Biochemist: The target is the bacillithiol system redox-active protein YtxJ from a Rhodothermaceae bacterium.

Its sequence is: MSYRSIDSTDGLQDALDQSQSEPIVLFKHSNTCDLSAMARQEMVTIDIPVFELVVQTARPLSNHIEAHFGIRHESPQVILLSEGKAIFNASHRGVTADNIHSAVSPLLAS

The starting minibinder is: GEEERRRLEELVAEDFIDNMDSLRDRMRAAERRGDFERLALLALDAQSPVRELKEEQPRVRRIVERMIGAEGLEEHIAFVKKMLRIAEERLRQ

Modelled complex:
């Protein structure tokens, strides 16, 4: 599974396109925050494609994601996408591999 | 260099303030609904970045204090402690 950095709406479109074929994770990372560093350690372990943005260097993209999905920005934050739609989100201590796998499990079972 | 570090610290401070505002709003909403389990979890999430500013990031803390005032930061810290205390007390009953 891929783990890639994005910093533009083109990168987001790639994630949306891929979400038509399989669930993917958008990951808002703050690269100087301990809680976000812990979250990133979780995100590099999952078998679901991860599209990471660093909030400090991709703030316009971060704002666009907030507006597009109607999910208020926090960091760290994950948004699970399937078929172009946000089906799960979590922030802070909720950003774990276990929470993502629990959210994806019903999709993979069908 | 020093200029690049300062710019990063300002962006970190801005993101802390964004999270602070979001968590305060969510804690107020959870309290209004009487959802004290959620309130406790939100308050615990809010404590982590406060502890980090106090113990590990004094430069970022000073920038936050410049942006929202020292009183503003102290009011947030007190608010988080109050929300956790309320949630714990209600859940005990």

Structural biologist: All the structures and effects we discuss are computed predictions, not measurements.

Biochemist: Following the binder mutations Asp15→Pro, Leu23→Pro and Glu52→Asp, how does binding compare with the start?

Structural biologist: It is predicted to be far worse, so the start remains our working design. Originally, Asp15 hydrogen-bonds to the target's His73 and Ser75, Leu23 rests against its His92, and Glu52 meets its Cys33 and Asp34. The variant cannot be placed reliably. Two prolines probably disrupt the binder's first helix, though this round doesn't separate the mutations.

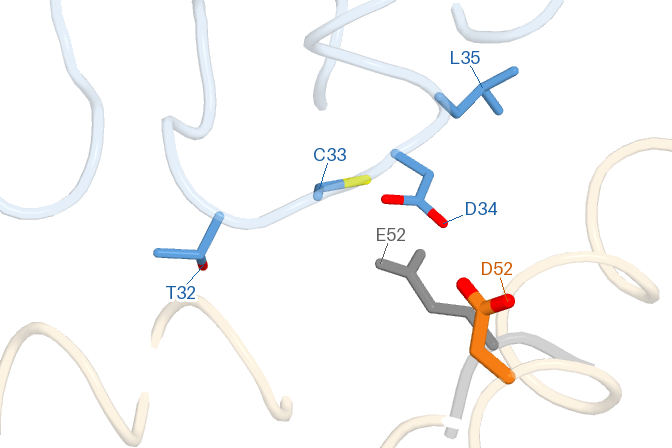
Glu52→Asp overlaid on the earlier pose near target Cys33 and Asp34, with the old side chain gray, the new one orange and target residues blue. Throughout, dashed lines are the polar contacts of just the one model drawn; the text goes by what most predictions agree on, which may be fewer bonds.

Biochemist: How does Glu52→Ala alone change affinity?

Structural biologist: It probably leaves it unchanged, by the prediction, and Glu52 stays. Glutamate, on the second helix, hydrogen-bonds to the backbone of target Asp34, while alanine makes no lasting contact. Glutamate also brings its negative charge near that aspartate, so lost contact and relieved repulsion may cancel.

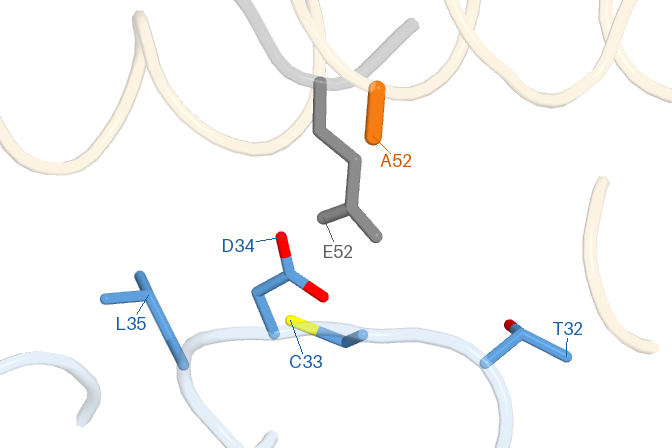
Glu52→Ala beside target Thr32, Cys33, Asp34 and Leu35.

Biochemist: In your opinion, do Asn19→Lys, Arg26→Tyr and Leu44→Tyr push affinity up or down?

Structural biologist: Down, sharply, in the prediction, so they are dropped. Asn19 normally hydrogen-bonds to the target's Ser75 and His92, Arg26 forms a salt bridge with its Glu74, and the Leu44 backbone bonds to its Arg93. No dependable complex emerges. Lysine may fit poorly into asparagine's polar network, but either tyrosine could contribute.

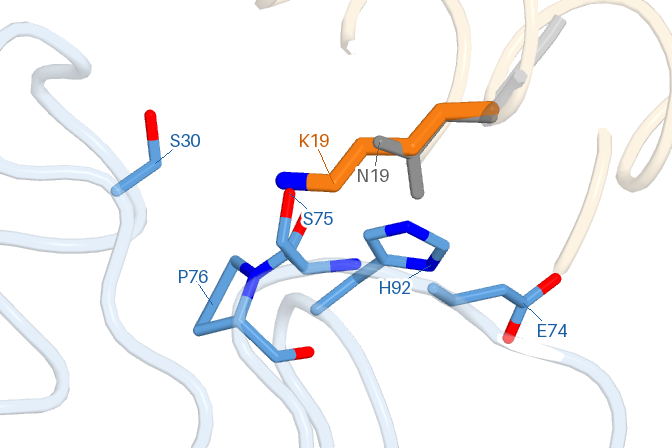
Asn19→Lys overlaid on the earlier pose near target Glu74, Ser75 and His92.

Biochemist: Do Glu9→Leu, Glu52→Ser and Met67→Arg leave binding unchanged?

Structural biologist: Yes, predicted binding is about the same, and none is kept. Binder positions 9 and 67 have no persistent target contact before or after. Ser52 gives up glutamate's contacts and only grazes target Thr32, again suggesting that Glu52 offers little net benefit.

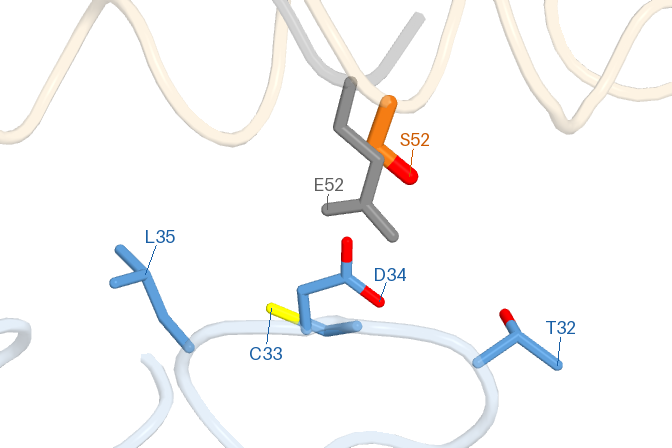
Glu52→Ser beside target Thr32, Cys33 and Asp34.

Biochemist: After Asp15→Leu, Ser22→Gln and Glu52→Gly, how does the binder compare with the working design?

Structural biologist: It is predicted to bind far worse and is set aside. Its placement is uncertain, so I can only infer why. Leucine cannot reproduce Asp15's hydrogen bonds to target His73 and Ser75, glutamine may crowd Ser22's spot against target Arg72 and Glu74, and glycine can weaken a helix.

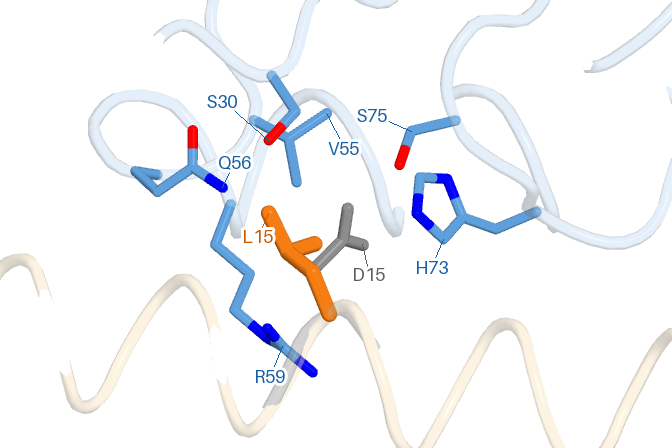
Asp15→Leu overlaid on the earlier pose near target Ser30, His73 and Ser75.

Biochemist: What do Leu8→Ile, Arg26→Ile and Asp45→Leu do to affinity?

Structural biologist: They probably lower it, by a large predicted margin, and are discarded. In the working design, Leu8 lies against target Gln56, while Arg26 and Asp45 form salt bridges with target Glu74 and Arg93, respectively. The variant has no trustworthy bound structure, but hydrophobic replacements cannot supply either charge pair.

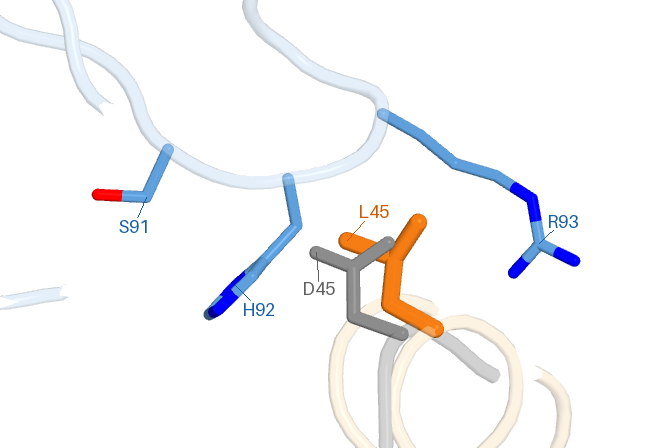
Asp45→Leu overlaid on the earlier pose near target His92 and Arg93.

Biochemist: Would you expect Asp21→Ser, Arg26→Ile and Asp45→Trp to move affinity up or down?

Structural biologist: Far down, as computed, so the working design stands. Asp21 only brushes target Arg72, which makes losing the same two salt bridges, or adding tryptophan's bulk, the likelier cause. The modelled complex is too uncertain to show new contacts.

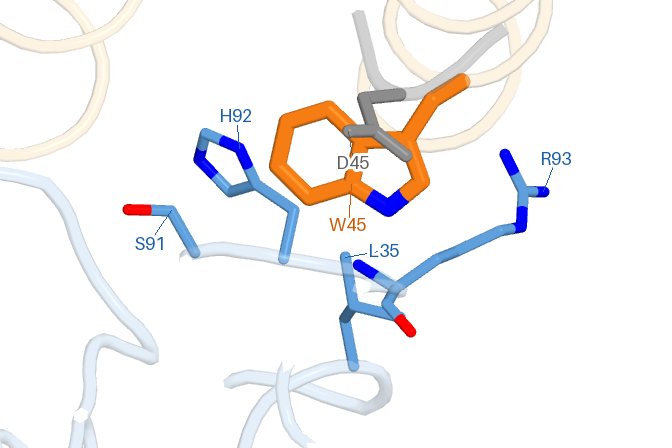
Asp45→Trp overlaid on the earlier pose near target Leu35, His92 and Arg93.

Biochemist: Does Leu8→Tyr leave binding unchanged?

Structural biologist: No, predicted binding goes up, and Tyr8 enters the working design. Leucine, early in the first helix, packs against target Gln56. Tyrosine preserves that contact and adds a hydrogen bond to target Asn31. A ring tipped with a hydroxyl seems well suited to this polar patch, providing both packing surface and a bonding group.

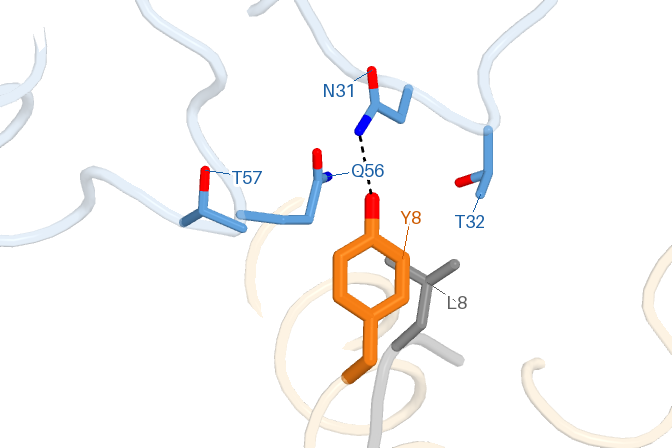
Leu8→Tyr beside target Asn31, Thr32, Gln56 and Thr57.

Biochemist: Following Asp18→Pro, how does the binder compare with this working design?

Structural biologist: It is expected to bind far worse, so Asp18 stays. The aspartate forms a salt bridge with target Arg59, and the variant finds no convincing position on the target. Proline both removes the charge and interrupts helical backbone hydrogen bonding, and either could matter.

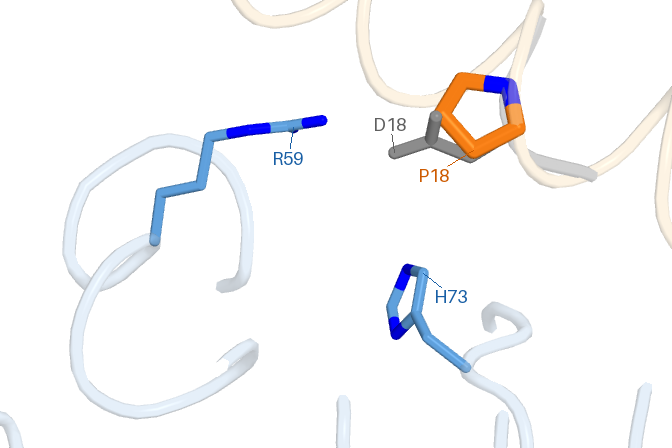
Asp18→Pro overlaid on the earlier pose near target Arg59 and His73.

Biochemist: How do Leu11→Gly, Glu52→Ala and Glu56→Asp change affinity?

Structural biologist: They are predicted to lower it greatly and aren't retained. Leu11 sits against target Gln56, whereas glycine hardly reaches it. Ala52 and Asp56 make no stable contacts. Elsewhere, binder Leu44 and Ser48 lose their hydrogen bonds to target Arg93, although Tyr8 and Glu14 gain some packing. Since Ala52 was tolerated earlier, I suspect the glycine, but it isn't tested alone.

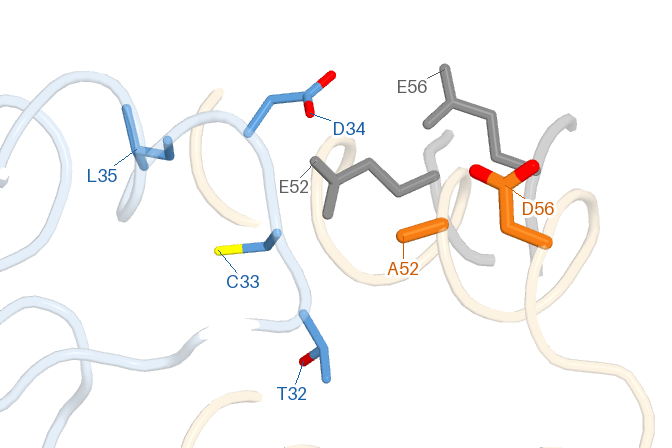
Glu52→Ala and Glu56→Asp beside target Cys33 and Asp34.

Biochemist: Which way do you think Asp45→Glu pushes affinity?

Structural biologist: Down, a long way, in the prediction, so we keep Asp45. Glutamate still lies against target His92 and Arg93, but the salt bridge to Arg93 gives way to a hydrogen bond with its backbone. Binder Leu44 and Ser48 lose their bonds to that arginine, and Ser48 leaves target Leu35. The charge is identical, so one extra methylene apparently upsets the local geometry.

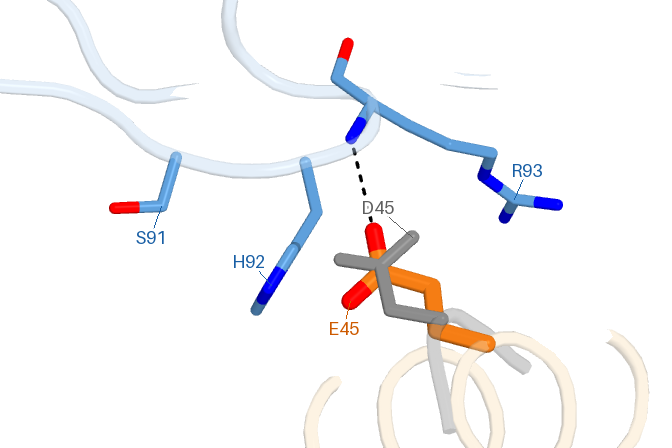
Asp45→Glu beside target Ser91, His92 and Arg93.

Biochemist: Is binding unchanged by Ser22→His?

Structural biologist: No, computed binding falls steeply, and Ser22 remains. Serine hydrogen-bonds to target Glu74. Histidine trades that for bonds to target Arg72 and the His73 backbone, while binder Glu14 loses its salt bridge to target Arg59. The larger ring may shift the helix, but the contacts don't fully explain so large a drop.

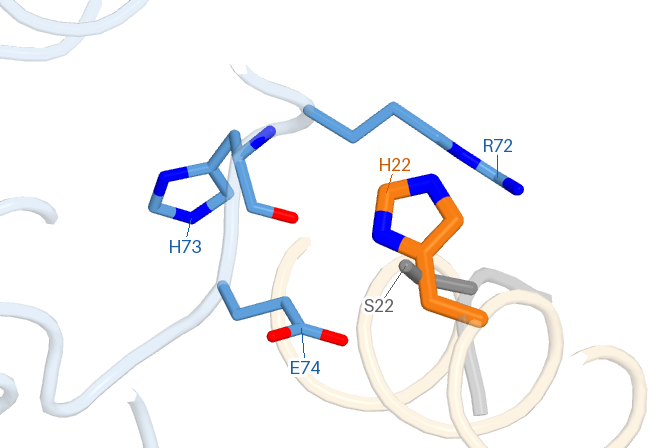
Ser22→His beside target Arg72, His73 and Glu74.

Biochemist: With Asp45→Arg, how does binding compare with the working design?

Structural biologist: It is predicted to be far worse, and the mutation is rejected. A long, positive side chain replaces the salt-bridge partner of target Arg93, and no reliable arrangement results. Repulsion is plausible, and the glutamate result suggests that length matters too.

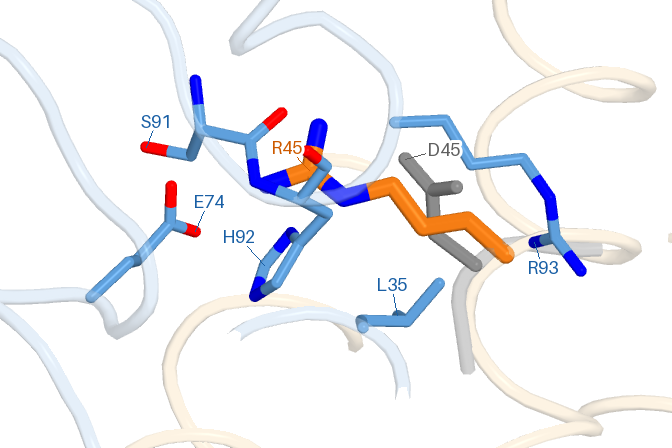
Asp45→Arg overlaid on the earlier pose near target His92 and Arg93.

Biochemist: How does Glu52→Ile affect affinity?

Structural biologist: It probably lowers it, according to the prediction, so it isn't adopted. Isoleucine still touches target Cys33 and Asp34 but lacks the backbone hydrogen bond. Binder Ser48 and Gln57 lose bonds to target Arg93 and Thr32, respectively, though Asp15 gains one to target Ser30. Alanine lacked glutamate's bond without penalty, so isoleucine's branched shape may be unsettling its neighbors.

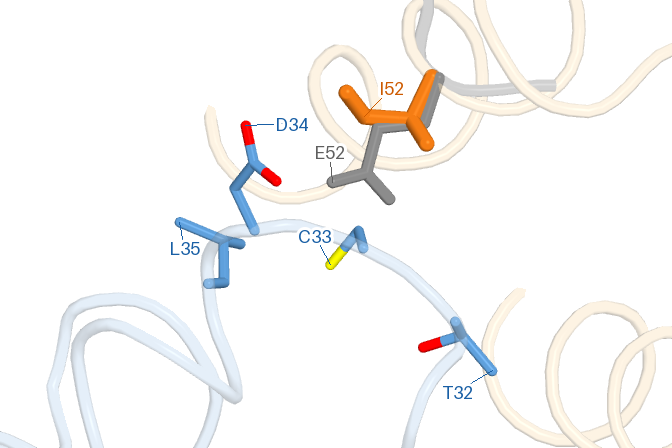
Glu52→Ile beside target Thr32, Cys33 and Asp34.

Biochemist: What's your view on Val12→Ser, Pro49→Phe and Glu52→Asn: affinity up or down?

Structural biologist: Up, as predicted, and all three join the working design. Val12 packs against target Thr32 and Gln56, whereas serine hydrogen-bonds to target Asn31 and Gln56. Pro49 only skims target Leu35, whereas phenylalanine reaches target Thr32, Cys33 and His92 and may also steady the second helix. Asn52 rests on target Thr32 and Cys33, with no charge to repel Asp34. Together these seem to outweigh the hydrogen bonds that binder Leu44 and Ser48 lose to target Arg93, but no single mutation can take the credit.

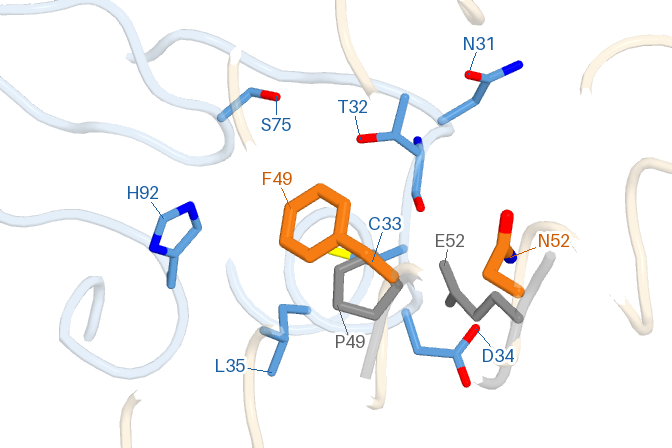
Glu52→Asn and Pro49→Phe beside target Thr32, Cys33, Asp34 and His92.

Biochemist: Do Asp15→Ser, Asp45→Glu and Asn52→Gln leave binding where it is?

Structural biologist: No, predicted binding drops heavily, and none carries forward. Asp15 by now hydrogen-bonds to target Ser30, Thr32, His73 and Ser75, a network that serine is probably too short to span. Asp45→Glu was already damaging alone, and glutamine lengthens the side chain beside target Thr32 and Cys33. The variant has no credible placement, and the individual effects remain unresolved.

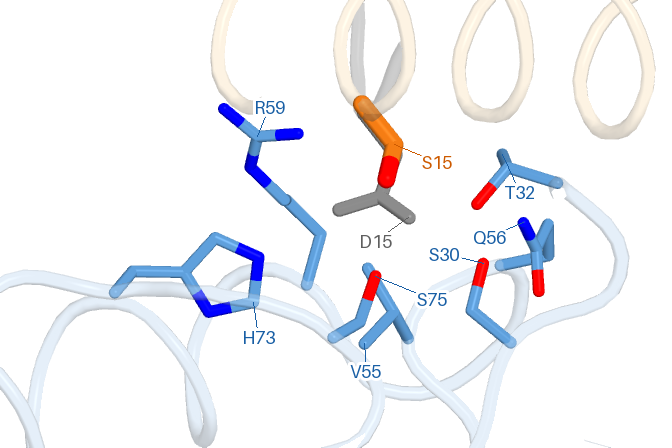
Asp15→Ser overlaid on the earlier pose near target Ser30, Thr32, His73 and Ser75.

Biochemist: Following Gln57→His, how does the binder compare with the working design?

Structural biologist: It is predicted to bind comparably, so Gln57 stays. This loop residue exchanges a hydrogen bond to the backbone of target Asn31 for packing against target Thr32. Binder Ser12 gains a bond to that threonine, while Asp15 loses its bond to target Ser30 and Arg51 its salt bridge to target Asp34. Gains and losses appear to balance.

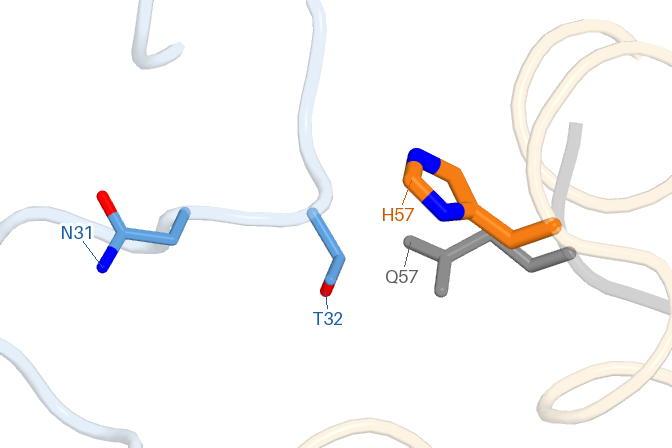
Gln57→His beside target Asn31 and Thr32.

Biochemist: How does Arg26→Asn change affinity?

Structural biologist: Probably very little, on this prediction, and Arg26 is retained. Its salt bridge with target Glu74 becomes a hydrogen bond, so a neutral polar partner seems sufficient. Losing this charge alone is therefore unlikely to explain the earlier rounds involving position 26.

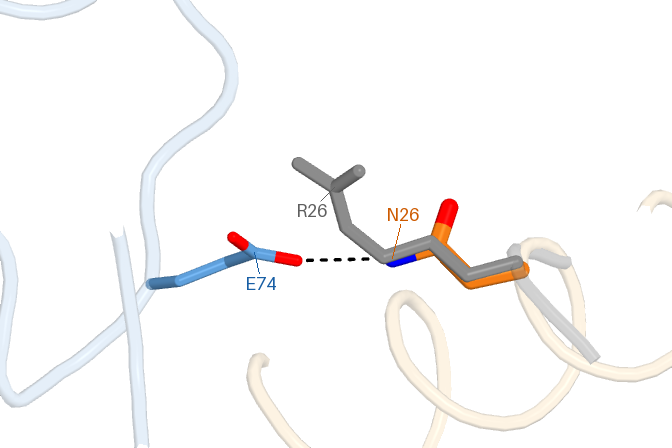
Arg26→Asn beside target Glu74.

Biochemist: Would you say Glu14→Gln, Arg26→Gln and Asn52→Arg push affinity up or down?

Structural biologist: Neither direction, the prediction suggests, so the working design is unchanged. Gln14 settles against target Arg59, which glutamate only grazed, and Gln26 replaces the salt bridge to target Glu74 with a hydrogen bond. Arg52 keeps asparagine's packing, adding a salt bridge to target Asp34 and a bond to the Asn31 backbone. Possibly offsetting this, binder Glu56 comes near the like-charged Asp34, and Asp18 loses contact with target His73.

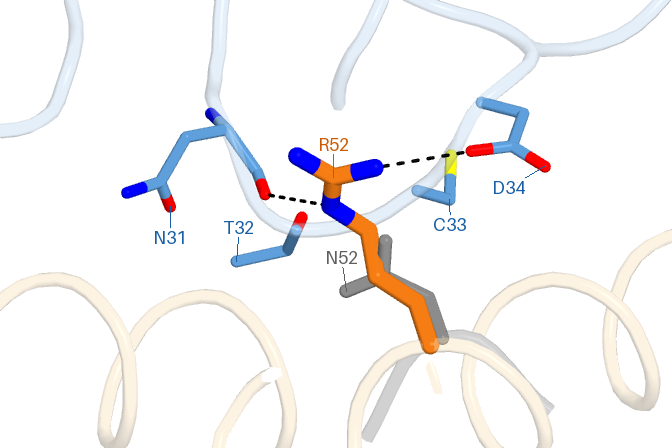
Asn52→Arg beside target Asn31, Thr32, Cys33 and Asp34.

Biochemist: Which design comes out best overall?

Structural biologist: The one carrying Leu8→Tyr, Val12→Ser, Pro49→Phe and Glu52→Asn. It is predicted to bind far better than the start, with a confidently modelled interface.

Its sequence is: GEEERRRYEELSAEDFIDNMDSLRDRMRAAERRGDFERLALLALDAQSFVRNLKEEQPRVRRIVERMIGAEGLEEHIAFVKKMLRIAEERLRQ

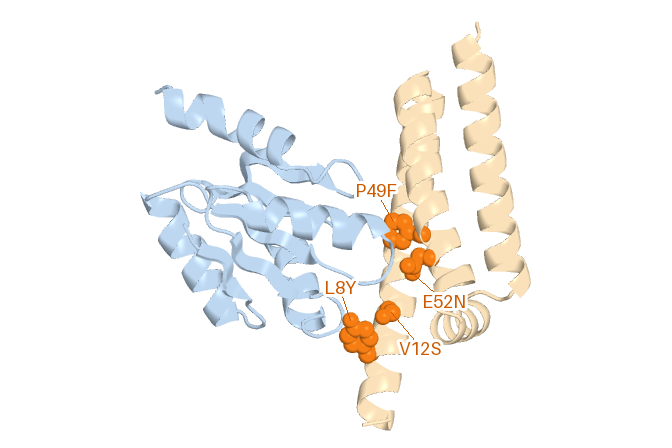
The final complex, with the target pale blue, the binder pale orange and side chains that differ from the start as orange spheres.

Biochemist: What does this target want from a binder?

Structural biologist: The predictions favor a largely polar first helix. Asp15 bonds to target Ser30, Thr32, His73 and Ser75, Asn19 to target Ser75 and His92, and Asp18 pairs with target Arg59. Tyr8, Leu11 and Ser12 provide packing and hydrogen bonds around target Asn31 and Gln56, with tyrosine ultimately contributing packing. Facing target Glu74, position 22 does better as serine than histidine, while 26 accepts arginine or a neutral amide.

On the second helix, they favor the short acid Asp45 against target Arg93 and, as part of a combined change, aromatic Phe49 and neutral Asn52 against target Thr32 and Cys33. Position 52 tolerates several side chains, though isoleucine fares worse. They argue against prolines or glycine in the first helix, replacing Asp15, and lengthening or reversing the charge of Asp45. Fit appears to matter more than simply adding contacts.